A phenylalanine on a helix of integration host factor subunit beta, a bacterial DNA-bending protein, lay amid the hydrophobic surface covered by the starting minibinder. All structures and binding effects described here were computed, and none was measured.

Target sequence: MTKSELIEAIAEKTQNFTKKDIEIIVSTVFQTIAESLARGEKIEIRGFGSFRVKQRGARQGRNPKSGESIFVEPKVVPFFRVGKELRERLNRKG

Starting binder, the first template: EKTAAEILRKLLKNPKAREIFAILLDIPPEEFEKLIEEAGSEEDYEKLFFKVLGSMLYIAAESSEDETDKEIVEYVEEILEEFD

The two are predicted to dock like this:
């Protein structure tokens, strides 16, 4: 699921707002989180989950189109863990 | 250095953001305006910011009815990488 798909899902809930309005607001919220994670901060949302960063090690990858080996540099990536309450809500749908 | 509270205050200057946040929290706009007015501390604004974020994540999870916890994690991580 992409940023655009998230915006569409929110648009269905909010009604009467354009995707552009929702995009601006959603982008600001997530950009704030990304900036906090870039500084090495952890974000915990009681009941929903937590955000942190983890190190992705250097590795040798492969270009699926060409089959060529490529070097994948070490990288810090975002990591999100679903909280217990959110997980329980998801399991109760249906 | 920006805090969640400072960012929320900046967002709340936008009237459309206020209306959307009230809808995301499933409360009347008048109640949301009272929450903003009554918020006096950094802690109050921080809690409100995280409630809005949680509602957005919940909506994303609901829209993906057949997805597991793992797929939601991957979804959120992909979105955050787009803002890198």

Let's talk about Ile7Val + Phe50Arg. Binder Ile7 rested on target Thr32, and Phe50 on the strand residues Ile43 and Ile45. The pair left predicted binding about the same and was not kept. Val7 only grazed Thr28 and Thr32, while Arg50 still met both isoleucines, perhaps through the hydrocarbon part of its side chain.

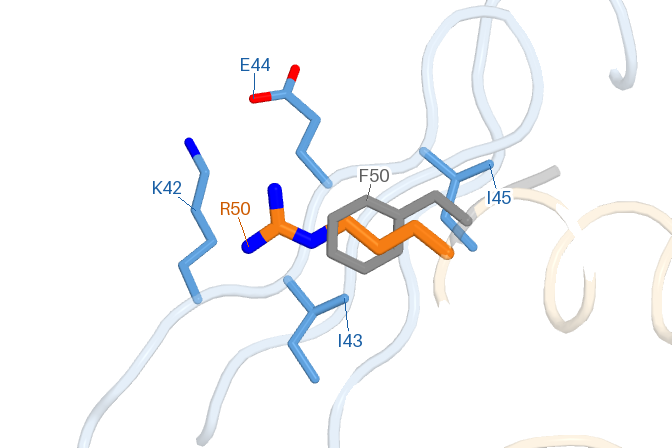
Phe50Arg near target Ile43 and Ile45, with the old side chain gray, the new one orange and target residues blue. Each close-up shows one of several predicted models, with close polar atoms joined by dashes; the text counts only contacts that most of the models share.

In Glu65His + Glu82Ile, binder Glu65 had no lasting target contact, and Glu82 brushed target Thr2 and Lys3. For this binder, the pair was predicted to be roughly binding-neutral and was set aside. His65 stayed free and Ile82 skimmed Lys3, suggesting that both positions were peripheral, although binder Glu77 lost its hydrogen bond to the target's Phe80 backbone.

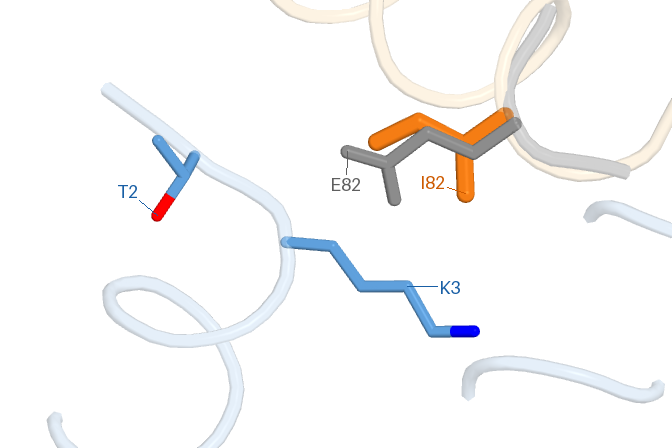
Glu82Ile beside target Thr2 and Lys3.

Phe50Arg + Glu78Pro replaced the binder's ring on target Ile43 and Ile45 and a glutamate that hardly reached Met1. For this candidate, the model expected binding to fall, and it found no reliable pose. Since Arg50 had been tolerated earlier, the likelier cause was proline, which lacks the backbone NH needed within a helix.

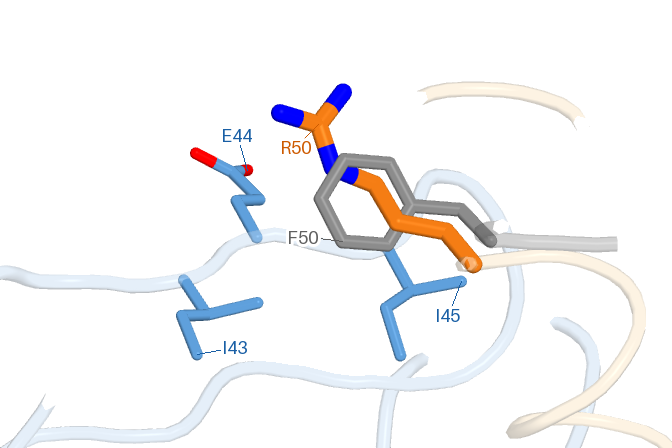
Phe50Arg laid onto the earlier design's pose, near target Ile43, Glu44 and Ile45.

Consider Leu11His + Glu62Trp. Binder Leu11 lay against target Thr28, and Glu62 made a backbone hydrogen bond with Lys93. The pair was predicted to hurt binding, and the candidate could not be placed with confidence. A polar ring at a packing position or the bulk of tryptophan might have been responsible.

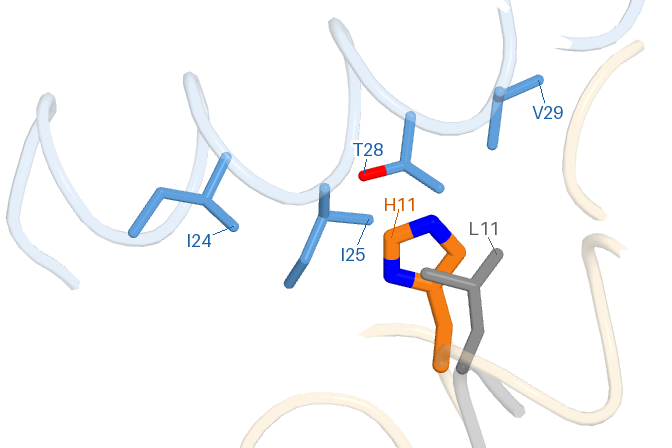
Leu11His laid onto the earlier design's pose, near target Ile24, Ile25, Thr28 and Val29.

Ile20Phe + Val73Trp + Val76Trp + Leu80Val involved a broad hydrophobic area. Binder Ile20 touched target Phe17 and Ile25, both valines touched Phe80, Val76 also met Phe51, and Leu80 nestled among Phe30, Ile33, Ala34, Phe51 and Pro78. Together, the substitutions hindered predicted binding and left no dependable pose. The large rings may have crowded the interface while Val80 underfilled its pocket.

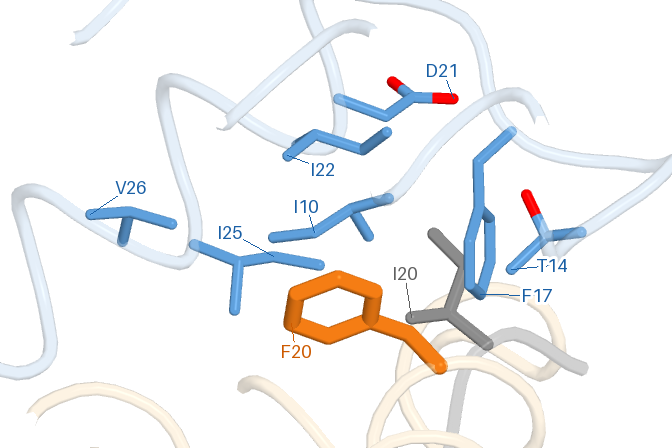
Ile20Phe among target Phe17, Ile22, Ile25 and their neighbors.

In Leu57Trp + Ser64Phe, binder Leu57 sat against target Phe30, Phe51 and Phe80, whereas loop residue Ser64 had no regular partner. The model expected binding to fall, and again the pose was uncertain. Tryptophan was plausibly too large for that aromatic cluster, though Phe64 could have contributed. The starting design remained the template.

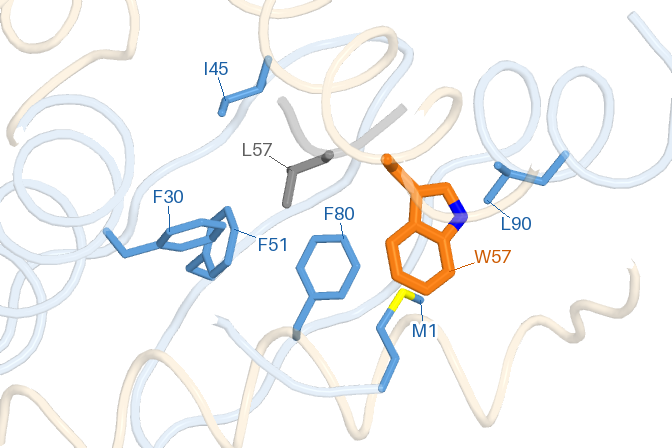
Leu57Trp near target Phe30, Phe51 and Phe80.

Let's talk about Tyr58Glu + Glu81Arg. Binder Tyr58 leaned on target Leu86 and Arg89, and Glu81 on Pro78. The pair was predicted to help binding and became the template. Glu58 formed a salt bridge with Arg89 and touched Leu90, while Arg81 stayed on Pro78. Charge pairing was a plausible reason, but the fit also shifted: binder Thr3 gained target Ile43, while binder Phe50 left Ile43 and Ile45.

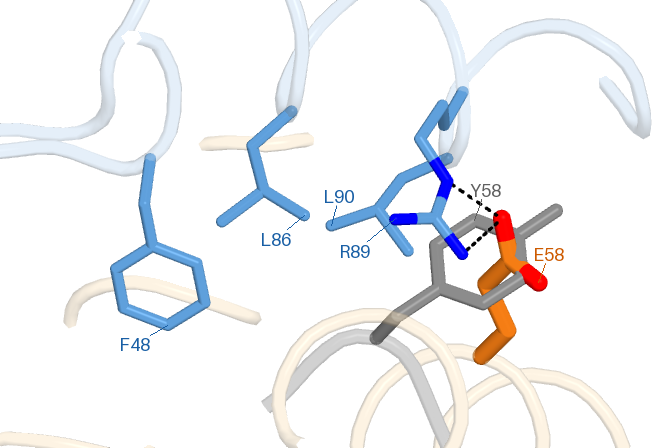
Tyr58Glu beside target Leu86, Arg89 and Leu90.

Before Gly54Leu + Phe83Leu, binder Gly54 barely reached target Phe48, Leu86 and Arg89, while Phe83 covered Lys3, Ser27, Phe30 and Gln31. For this binder, the pair was about neutral in predicted binding and was not adopted. Leu54 pressed on Arg89, but Leu83 retained only Phe30 and Gln31, so gains and losses may have cancelled.

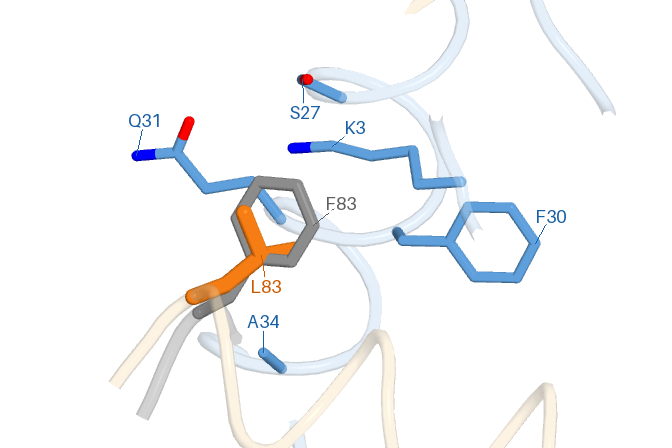
Phe83Leu near target Lys3, Ser27, Phe30 and Gln31.

Leu53Met + Glu78Asp changed a binder leucine now resting on target Phe48 and a glutamate hydrogen-bonded to the Met1 backbone. The model expected binding to rise, and both were carried forward. Met53 reached Val29 as well as Phe48, while Asp78 gave up the hydrogen bond. Binder Phe50, Lys51 and Ser55 also gained contacts with target Arg89. Flexible methionine may have let its helix settle more closely, though its effect was not isolated.

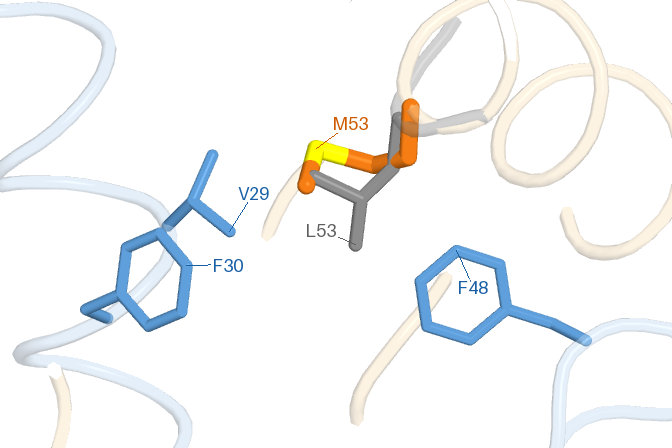
Leu53Met among target Val29, Phe30 and Phe48.

Consider Met56Ile + Phe83Met. Binder Met56 touched target Ile10, and Phe83 still spanned Lys3, Ser27, Phe30 and Gln31. Predicted binding changed little, so the template stood. Ile56 added Leu6, while Met83 lost Lys3. Like leucine before it, methionine kept Phe30 and Gln31, suggesting that this position accepted several hydrophobic shapes.

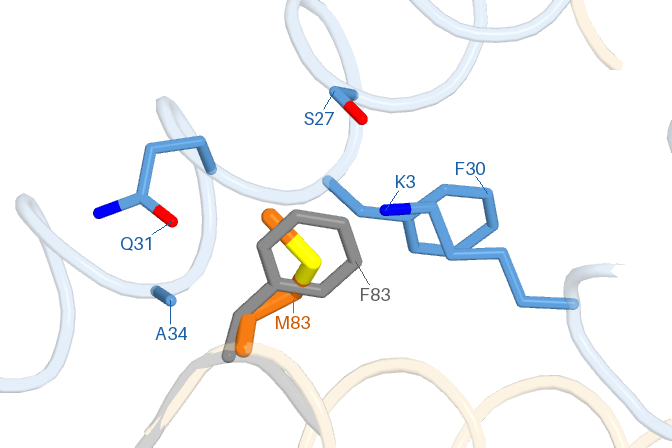
Phe83Met near target Ser27, Phe30 and Gln31.

Phe50Leu + Met56Ile + Asp69Pro + Val73Ala came next. Binder Phe50 now lay against target Gly47, Phe48, Glu85, Leu86 and Arg89, and Met56 against Ile10. Asp69 formed a salt bridge with Arg87, and Val73 touched Phe80 and Val82. For this binder, the set helped predicted binding and became the template.

Leu50 kept Phe48, Glu85 and Leu86 and made a backbone hydrogen bond with Arg89, while Ile56 again added Leu6. Pro69 traded the salt bridge for packing on Val82, Arg87 and Asn91, and Ala73 largely withdrew. Proline may have suited this spot near the start of its helix, but no single substitution could be credited.

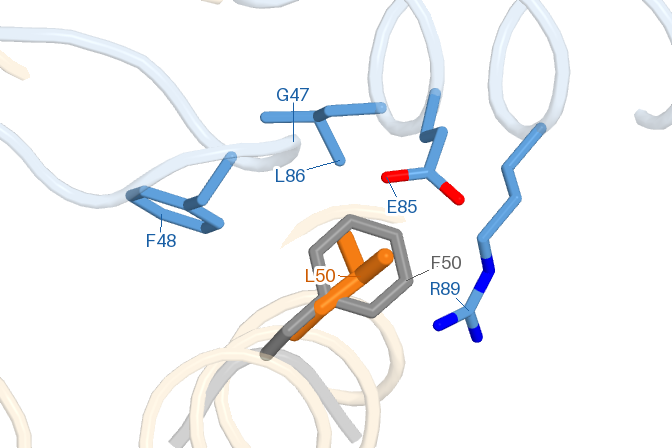
Phe50Leu near target Phe48, Glu85, Leu86 and Arg89.

In Ile23Lys + Leu50Arg + Ile72Arg + Glu77Asp, binder Ile23 had touched target Thr14 and Phe17, Leu50 held the contacts just described, and Ile72 lay on Leu90. Glu77 ran along Pro78, Phe79 and Phe80, hydrogen-bonding to the Phe80 backbone. The model expected binding to fall sharply.

Lys23 lost Phe17, Arg50 moved from Glu85, Leu86 and Arg89 toward Arg46, and Asp77 kept only the hydrogen bond. Both new arginines bonded to target backbone, Arg72 at Leu90, but this apparently did not repay the lost packing. Arg50 had been tolerated when it faced Ile43 and Ile45, so any cost there probably depended on its newer, arginine-flanked surroundings.

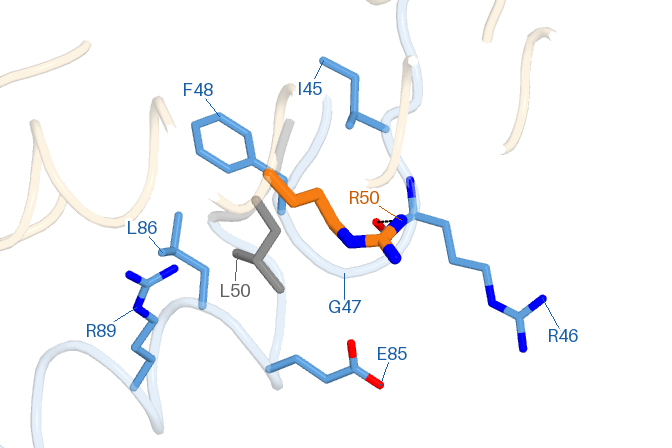
Leu50Arg near target Arg46, Phe48, Leu86 and Arg89.

Let's talk about Ile23Ser + Phe49Tyr. Binder Ile23 contacted target Thr14 and Phe17, and Phe49 contacted Ile45 and Phe48. The pair was predicted to hurt binding and was dropped. Ser23 lost Thr14, while Tyr49 kept both partners but brought a hydroxyl to a nonpolar patch. Either could have mattered, although both polar replacements at position 23 had now appeared in poorer candidates.

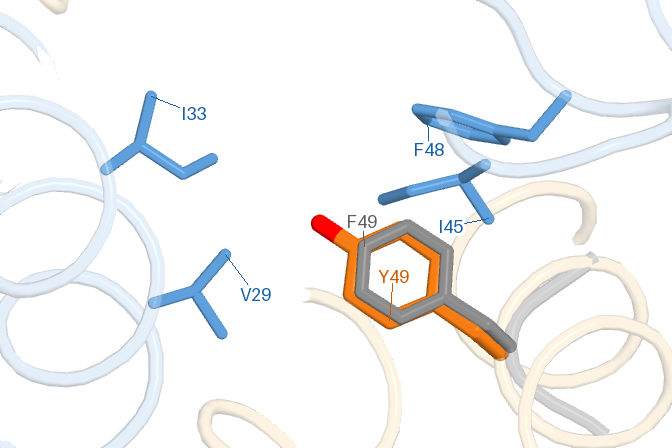
Phe49Tyr near target Val29, Ile33, Ile45 and Phe48.

Glu1His + Tyr75Ala altered the binder's first residue, which grazed target Glu41, and a tyrosine resting on Met1. For this binder, the pair helped predicted binding and was kept. His1 only brushed Glu41 and Lys42, and Ala75 scarcely met Met1. Elsewhere, binder Lys10 gained target Thr28 and Pro69 gained Leu90. Removing an acid near Glu41 might have eased repulsion, but the contacts offered no clear explanation.

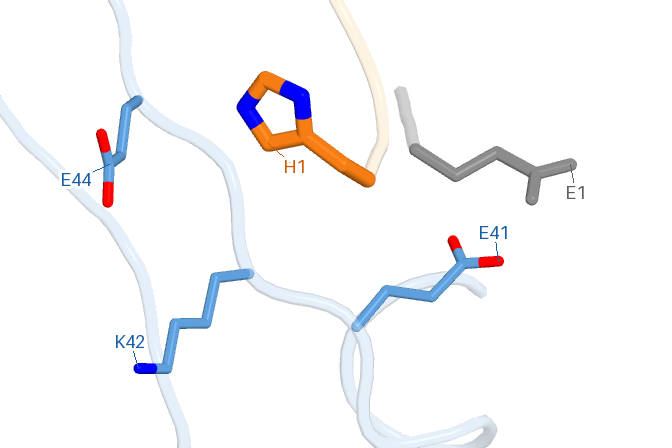
Glu1His near target Glu41, Lys42 and Glu44.

In Lys10Thr + Ala75Leu, binder Lys10 lay on target Thr28, and Ala75 made slight contact with Met1. The model expected binding to hold, and the template was unchanged. Thr10 only skimmed Thr28 and Thr32, while Leu75 reached Thr2 and binder Ile79 lost it. Contacts seemed to have been redistributed with little net gain.

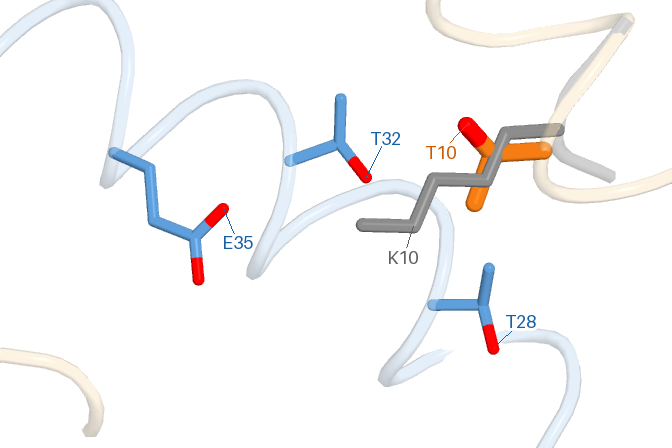
Lys10Thr near target Thr28, Thr32 and Glu35.

Consider Glu46Asp + Pro69Val. Binder Glu46 lay along target Ile45 and Arg46 and hydrogen-bonded to the Arg46 backbone, while Pro69 touched Arg87, Leu90 and Asn91. The pair was predicted to hurt binding greatly, and no trustworthy pose emerged. Aspartate may have been too short for that bond, or valine may have unsettled the start of the helix.

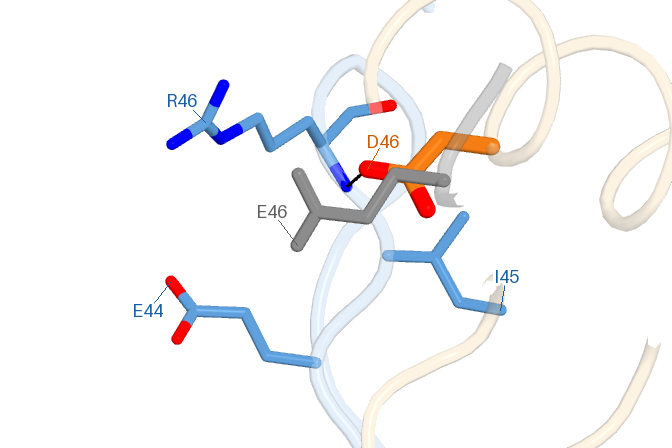
Glu46Asp beside target Glu44, Ile45 and Arg46.

The best design was therefore the template reached with Glu1His + Tyr75Ala, which also carried Phe50Leu + Leu53Met + Met56Ile + Tyr58Glu + Asp69Pro + Val73Ala + Glu78Asp + Glu81Arg. Its predicted binding was far better than that of the start, and its interface was modelled with confidence.

Final sequence: HKTAAEILRKLLKNPKAREIFAILLDIPPEEFEKLIEEAGSEEDYEKLFLKVMGSILEIAAESSEDETPKEIAEAVEDILREFD

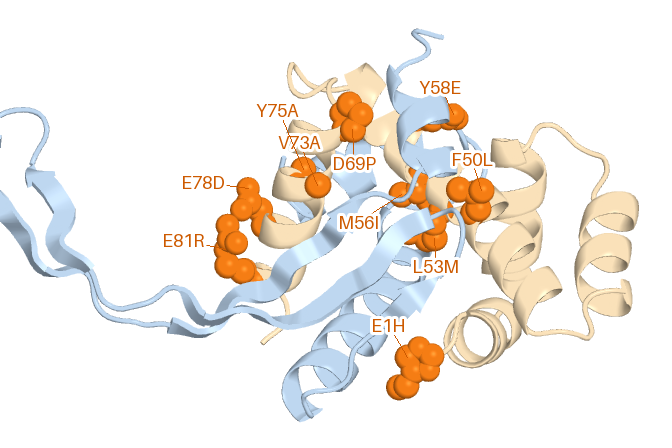
The final complex, with the target pale blue, the binder pale orange and side chains that differ from the start as orange spheres.

Overall, the predictions favored broad hydrophobic coverage, largely by medium-sized side chains. Binder Phe49, Leu50, Met53 and Leu57 gathered around target Phe48, while Ile79, Leu80 and Phe83 surrounded Phe30, with leucine or methionine also tolerated at 83. Binder Leu11, Ile20 and Ile23 covered the patch around target Phe17 and Ile25, Ile56 and Ile59 met Ile10, and Pro69 and Ile72 met Leu90.

Among polar contacts, the favored design paired binder Glu58 with target Arg89, Glu62 with Lys13 and Lys16 with Asp21, and kept full-length glutamates at 46 and 77 bonded to the Arg46 and Phe80 backbones. Because substitutions always came in groups, the warnings remained inferences. The predictions argued against tryptophan at packed positions 57, 73 and 76, a smaller residue at 80, polar residues at 11 and 23, proline within the helix at 78, and added positive charge in place of hydrophobic packing near the target's arginines.